Biochemist: How does an antibody grip a mostly helical surface where leucines and aromatic rings lie among charges of both signs? That is the problem posed by the FAD assembly factor SdhE from Stenotrophomonas.

The target is: MEEDVLVKKLRWRCRRGMRELDQLFGRYLDREWPTAPTEEREVFLFLLDCEDDKLWRWFMGYEQCPHVHAVPLLNKIGALPA

The starting Fv is: VH: QVQLVQSGAEVKKPGASVKVSCKASGYSFVDNVFHWVRQAPGQGLEWIGKIYPLVLYIHFNQKFEDRATLTVDRSTSTVYMELSSLRSEDTAVYYCAKKDIAVLEYWGQGTTVTVSS VL: DIQMTQSPSSLSASVGDRVTITCRTSGNVNDRLAWYQQKPGKAPKLLIYNADFLQDAVPSRFSGSGSGTDYTLTISSLQPEDFATYYCQHYLKEPLTFGGGTKVEIK

This is the structural model for those sequences.
């Protein structure tokens, strides 16, 4: 799959309908995804499969993410400047 | 291209267990999740569950939670689905599948499991 | 769980016919809906994703439409290779569920 087609499909998956999540995932897709290592990309796709309610609580710090391998990326995304 | 090759057909008696393998080969997408789906003869498709090998996350359709087990061998790019306490209604073709970022596109050839006395 | 109801369960049609298959969902799936074609002894083949996006290498006579809880697969001019069973599937949330299938047979 060509990178342009891949990014378009990812853009669709990043649109959650919740503005805060759309912005968090959109920033990562724009700034970090192009140079992200394969394992980080895999974790990002896992996060995209998580429920919005869970993601929001994890990003806001209201709940600890139970997926240990996803925590570094979750923190990285949450720390990206607006 | 991503290819999924499954283990061969199985014939089992009621009460037994079956373990089906699915080996991925070719260029793998960044999306490294494996799904399992089954299809009883002449029937529709039923989602069993999924496994994310990297994060060690497994989620089952509630119907199968008590009887299904998913495991992975990352060194051989192989996932396994085991179904225990088999009944005749478990007779089906079992598929492994992977997403093309958005939706299931890559499917194994299927493994026929027959449960009969 | 989101239940998927396909109709009709089967139909007979001739080459060149326009075929319409419907999928109704028990809850809004927000266009997270796919259509698959399956021939006997083969794995399902993806045709349409996100309700109306045509998968690569799928002929343009296939199209998807609909939103919310009502979705449609259309084959504009049926070809001999299109005689198969068609399934809708949602992927909004888990469990993933499939429609019961629509068998398209030669008249």
């Amino acid at each position: 799959m060509e990178e342009d087609v891949l990014v378009k499909k990812l853009r669709w998956r990043c649109r959650r309908g919740m503005r805060e999540l759309d912005q968090l995932f959109g920033r990562y897709l724009d700034r970090e995804w192009p140079t992200a290592p394969t394992e980080e990309r895999e974790v990002f796709l896992f996060l995209l499969d998580c429920e919005d309610d869970k993601l929001w609580r994890w990003f806001m710090g209201y709940e600890q993410c139970p997926h240990v391998h996803a925590v570094p990326l979750l923190n990285k995304i949450g720390a990206l400047p607006a | 291209q991503v290819q999924l090759v499954q283990s061969g057909a199985e014939v089992k008696k009621p009460g037994a267990s079956v373990k089906v393998s699915c080996k991925a080969s070719g260029y793998s997408f960044v999306d490294n999740v494996f799904h399992w789906v089954r299809q009883a003869p002449g029937q529709g498709l039923e989602w069993i569950g999924k496994i994310y090998p990297l994060v060690l996350y497994i989620h089952f359709n509630q119907k199968f939670e008590d009887r299904a087990t998913l495991t992975v061998d990352r060194s051989t790019s192989t996932v396994y689905m085991e179904l225990s306490s088999l009944r005749s209604e478990d007779t089906a073709v079992y598929y492994c599948a992977k997403k093309d970022i958005a939706v299931l596109e890559y499917w194994g050839q299927g493994t026929t499991v027959t449960v009969s006395s | 769980d989101i239940q998927m109801t396909q109709s009709p369960s089967s139909l007979s049609a001739s080459v060149g016919d326009r075929v319409t298959i419907t999928c109704r969902t028990s809850g809004n799936v927000n266009d997270r809906l796919a259509w698959y074609q399956q021939k006997p002894g083969k794995a399902p083949k993806l045709l349409i994703y996100n309700a109306d996006f045509l998968q690569d290498a799928v002929p343009s006579r296939f199209s998807g439409s609909g939103s919310g809880t009502d979705y449609t697969l259309t084959i504009s001019s049926l070809q001999p290779e299109d005689f198969a069973t068609y399934y809708c599937q949602h992927y909004l949330k888990e469990p993933l569920t499939f429609g019961g299938g629509t068998k398209v047979e030669i008249k």

Structural biologist: It has to cover greasy patches without stranding charges. All structures and binding outcomes here are computed predictions, with no assay behind them. Numbering runs sequentially along each chain, and each step modifies the best design so far, the baseline.

Biochemist: What comes of heavy-chain D31->V in CDR-H1 and K99->R in CDR-H3?

Structural biologist: A predicted gain, and the new baseline. Arginine keeps the salt bridge to target D49 without lysine's closeness to target R13, perhaps easing repulsion. Valine gives up target R13 and L45 for T38. The pose also shifts, so neither swap earns sole credit.

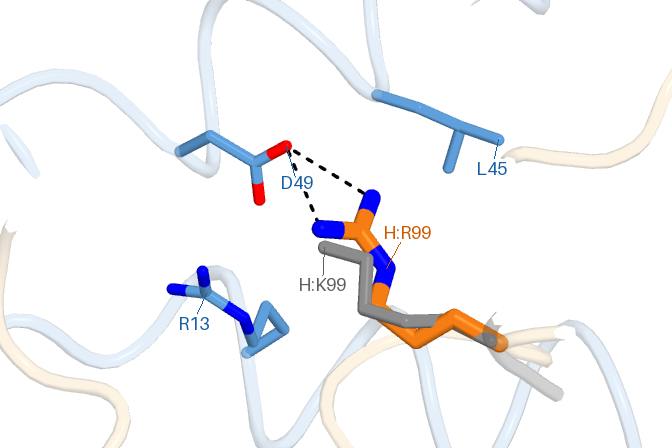
Heavy-chain K99->R near target R13, L45 and D49, with the old side chain gray, the new orange and the target blue. Each close-up shows one of several predicted models, with close polar atoms joined by dashes; some don't hold up in repeat predictions, and the text doesn't count them.

Biochemist: And heavy-chain Y27->L, Y52->L and D100->Q with light-chain Y49->S?

Structural biologist: A large predicted loss. The swaps remove heavy-chain Y52's hydrogen bond to target D49 and heavy-chain D100's salt bridge to target K9, but the variant cannot be placed reliably, leaving the cause uncertain.

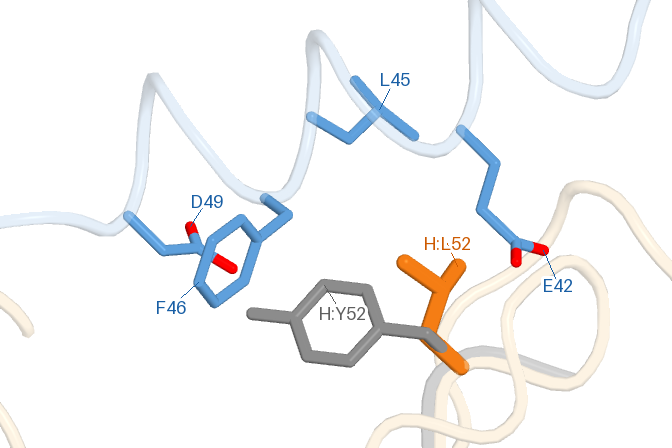
Heavy-chain Y52->L, laid onto the earlier pose, near target E42, F46 and D49.

Biochemist: What about heavy-chain R99->H and E105->Y in CDR-H3?

Structural biologist: That is expected to be a weaker binder. Salt bridges to target D49 and K9 disappear, and largely uncharged rings are probably poor substitutes.

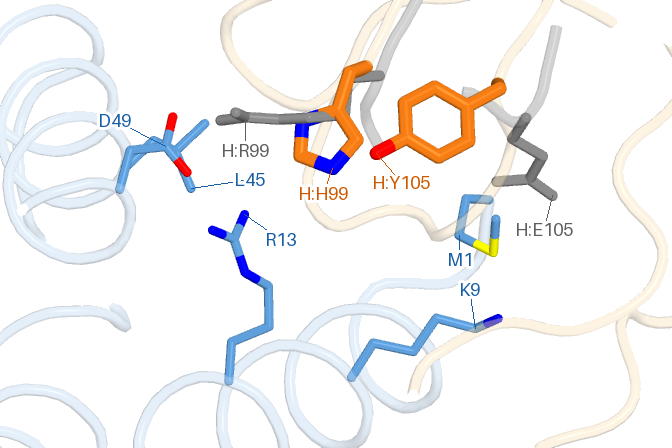
Heavy-chain R99->H and E105->Y near target K9, R13 and D49.

Biochemist: In CDR-H2, heavy-chain Y57->S and H59->L?

Structural biologist: The pair is predicted to be strongly deleterious. Tyrosine lies against target F46, H67 and H69 and hydrogen-bonds to the backbone there. Little serine retains only F46, while leucine loses histidine's contact with that ring.

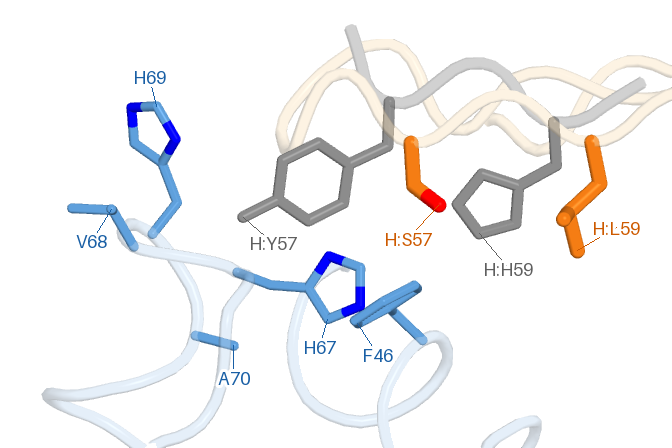
Heavy-chain Y57->S and H59->L near target F46, H67 and H69.

Biochemist: How do heavy-chain N32->D and I101->V fare?

Structural biologist: They are predicted to be beneficial, and both stay. Valine keeps isoleucine's contacts with target L6, K9, L10 and R13 and adds a backbone hydrogen bond to R13, so a smaller residue may seat the loop better. Heavy-chain position 32 only grazes target E42 either way.

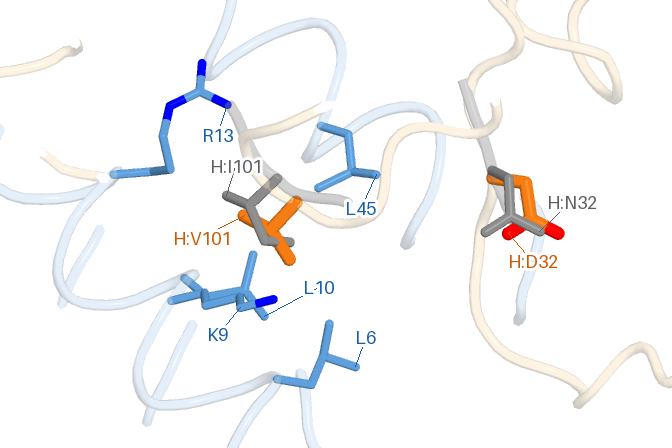
Heavy-chain I101->V and N32->D near target L6, K9, L10 and R13.

Biochemist: Next, heavy-chain S28->T, F29->W and V30->Y with light-chain D31->S?

Structural biologist: A predicted loss. Heavy-chain position 30 leaves target L6 for T38, and heavy-chain V31 loses target R41, E42 and L45, suggesting that bulk displaces CDR-H1. The light-chain serine also keeps little contact with target W12.

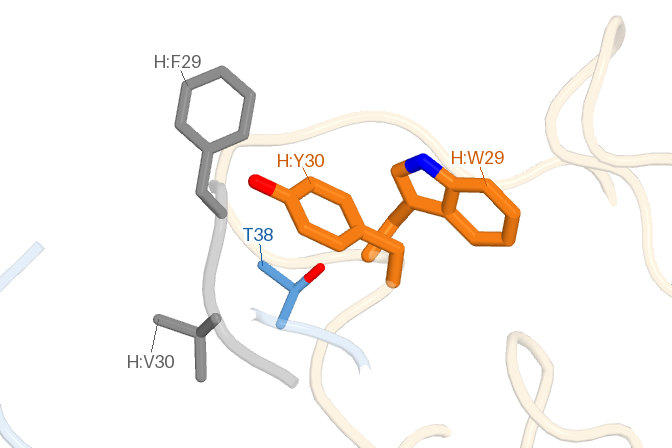
Heavy-chain V30->Y and F29->W with target T38, the old binder laid onto the new pose.

Biochemist: What of heavy-chain V30->L and A102->G?

Structural biologist: This is expected to be a much weaker binder. Leucine loses valine's contact with target L6, and glycine lacks the methyl that rests on target R13. Either could matter.

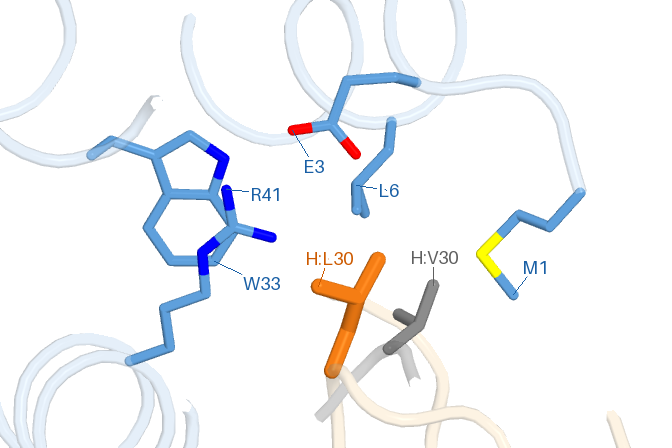
Heavy-chain V30->L with target L6, W33 and R41.

Biochemist: And heavy-chain V101->L with A102->Y?

Structural biologist: The predicted loss is large. Tyrosine reaches target K9, W12 and R13, but leucine stops packing against R13, and heavy-chain V31 loses target R41, E42 and L45. Enlarging both CDR-H3 residues may compromise the fit elsewhere.

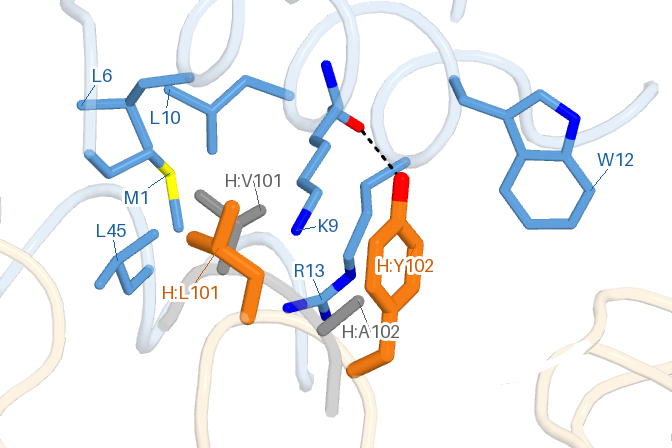
Heavy-chain V101->L and A102->Y near target K9, L10, W12 and R13.

Biochemist: How about heavy-chain A102->L with light-chain N30->R?

Structural biologist: A predicted gain, so both join the baseline. Where alanine meets only target R13, leucine spans K9, W12 and R13, plausibly suiting their ring and aliphatic stems. The CDR-L1 arginine hydrogen-bonds to the backbone of target R16 and may contribute too.

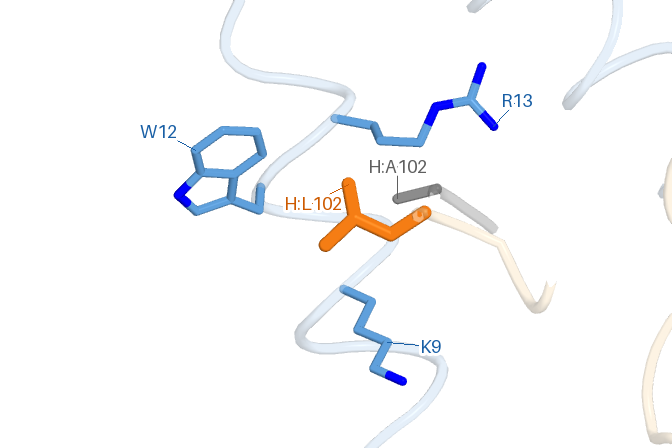
Heavy-chain A102->L near target K9, W12 and R13.

Biochemist: What happens with heavy-chain Y52->H and D100->E?

Structural biologist: Together they are predicted to be strongly deleterious. Histidine keeps target F46 but loses E42 and the hydrogen bond to D49. Glutamate, despite its unchanged charge, loses the bridge to target K9, so length may matter there.

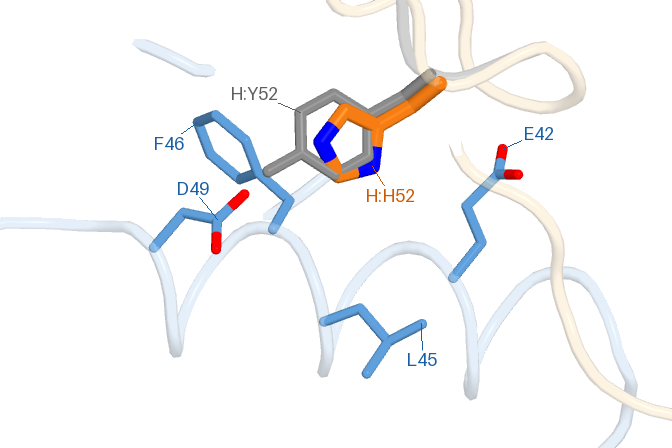
Heavy-chain Y52->H near target E42, F46 and D49.

Biochemist: Heavy-chain D32->E and light-chain N50->D?

Structural biologist: A weaker binder is expected. The CDR-L2 aspartate adds a hydrogen bond to target W12, but the glutamate loses contact with target L45, and neighboring CDR-H1 contacts rearrange, perhaps outweighing that bond.

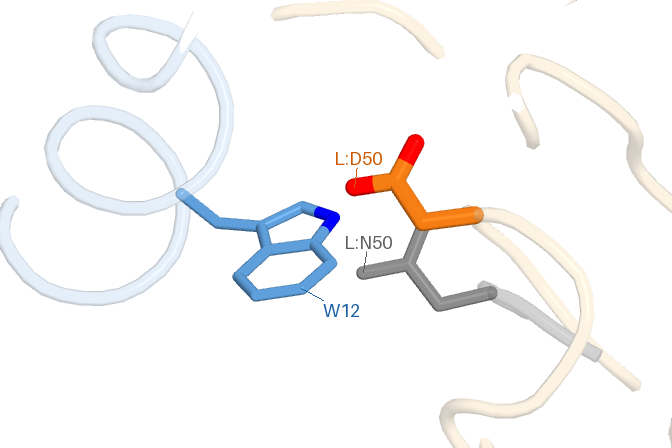
Light-chain N50->D beside target W12.

Biochemist: Consider heavy-chain V30->I, D100->S and L102->D with light-chain N50->R.

Structural biologist: That step is a predicted loss. Isoleucine leaves the patch of target L6, W33, R41 and L45, serine forfeits the K9 salt bridge, and aspartate retains only R13. The light-chain arginine still lies against target W12.

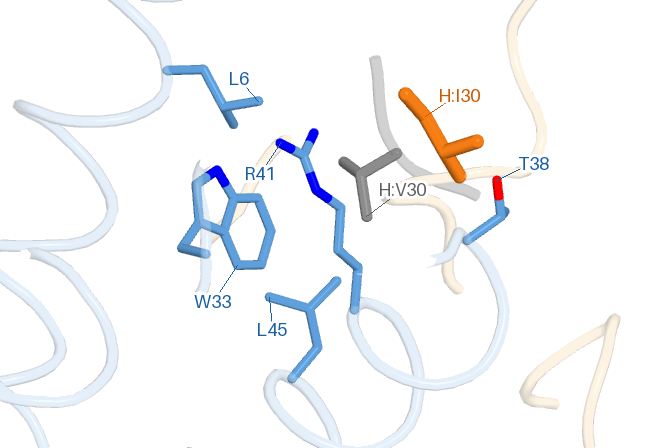
Heavy-chain V30->I with target L6, W33, R41 and L45.

Biochemist: And heavy-chain F29->W with Y52->F?

Structural biologist: They are predicted to be neutral, so the baseline stands. Tryptophan finds no lasting contact. Phenylalanine loses the hydrogen bond to target D49 but keeps E42 and F46 and adds L45, suggesting the hydroxyl is dispensable here.

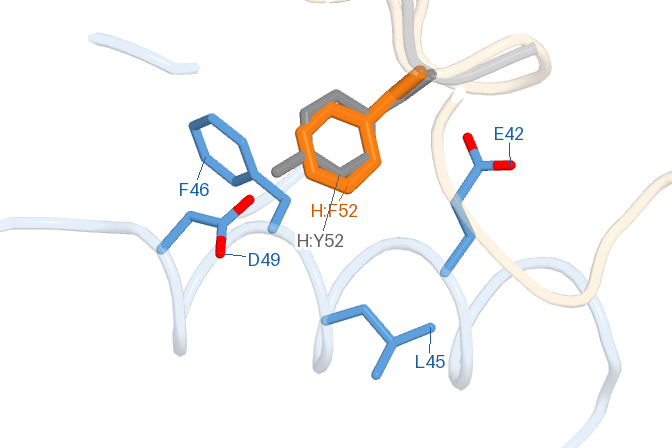
Heavy-chain Y52->F near target E42, L45, F46 and D49.

Biochemist: What about heavy-chain Y52->T, P53->G, L54->Y and D100->V?

Structural biologist: A large predicted loss, with no trustworthy pose to explain it. In the baseline, these CDR-H2 residues all touch target E42, and the aspartate pairs with target K9, so several anchors change at once.

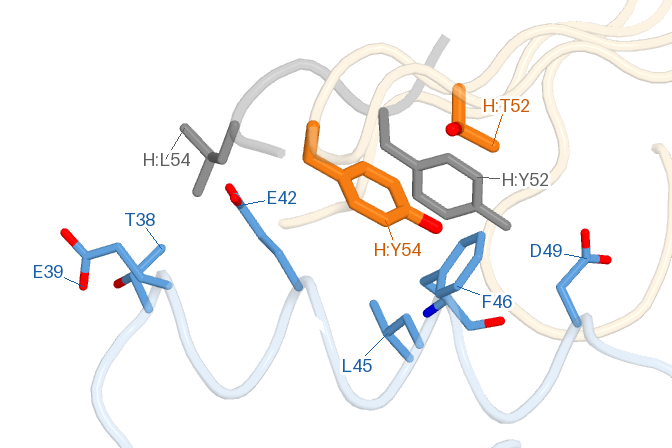
Heavy-chain L54->Y and Y52->T with target T38, E39, E42 and F46.

Biochemist: And heavy-chain F29->G, V30->A, V33->S and Y52->H?

Structural biologist: This is expected to be a stronger binder and becomes the baseline. Glycine drops target E2 and E3, alanine sits against R41 and E42, and serine brushes D49. Histidine touches target F46 and now hydrogen-bonds to D49, so its effect seems to depend on context. Smaller side chains may let CDR-H1 settle differently: heavy-chain D32 gains a bridge to target R13, though it also nears the like-charged D49.

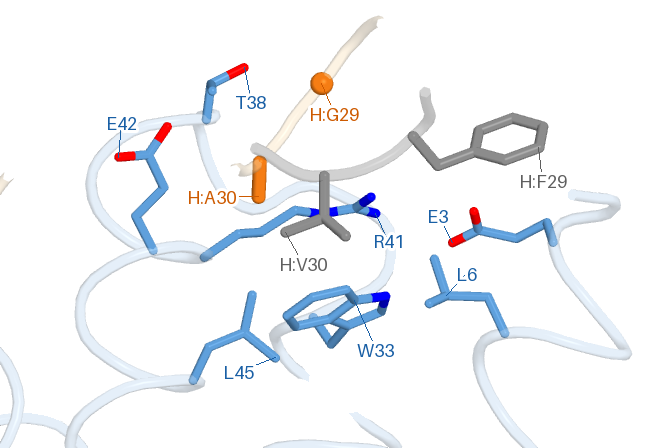
Heavy-chain V30->A and F29->G near target T38, R41 and E42.

Biochemist: Which design comes out best overall?

Structural biologist: That one, a large predicted gain over the start, with a confidently modelled interface. It carries heavy-chain G29, A30, V31, D32, S33, H52, R99, V101 and L102, plus light-chain R30.

Its sequence is: VH: QVQLVQSGAEVKKPGASVKVSCKASGYSGAVDSFHWVRQAPGQGLEWIGKIHPLVLYIHFNQKFEDRATLTVDRSTSTVYMELSSLRSEDTAVYYCAKRDVLVLEYWGQGTTVTVSS VL: DIQMTQSPSSLSASVGDRVTITCRTSGNVRDRLAWYQQKPGKAPKLLIYNADFLQDAVPSRFSGSGSGTDYTLTISSLQPEDFATYYCQHYLKEPLTFGGGTKVEIK

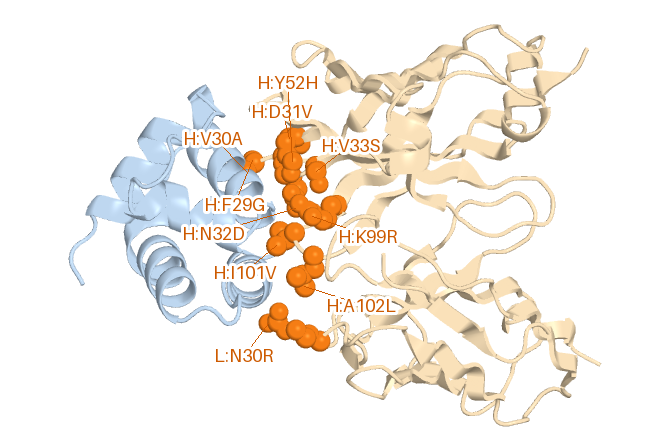
The final complex, target pale blue and binder pale orange, with side chains that differ from the start as orange spheres.

Biochemist: So what does this target want?

Structural biologist: The predictions favor matched charges around moderately sized hydrophobic residues. Heavy-chain R99, D100 and D32 pair with target D49, K9 and R13, respectively, while heavy-chain V101 and L102 cover the target helix from K9 to R13. They also favor rings at heavy-chain positions 52 and 57 against target F46, and small residues at heavy-chain 29 and 30.

Because the swaps come in groups, individual preferences remain inferences. Still, the predictions argue against enlarging heavy-chain position 30, stripping the CDR-H2 rings, or replacing heavy-chain D100, even with glutamate.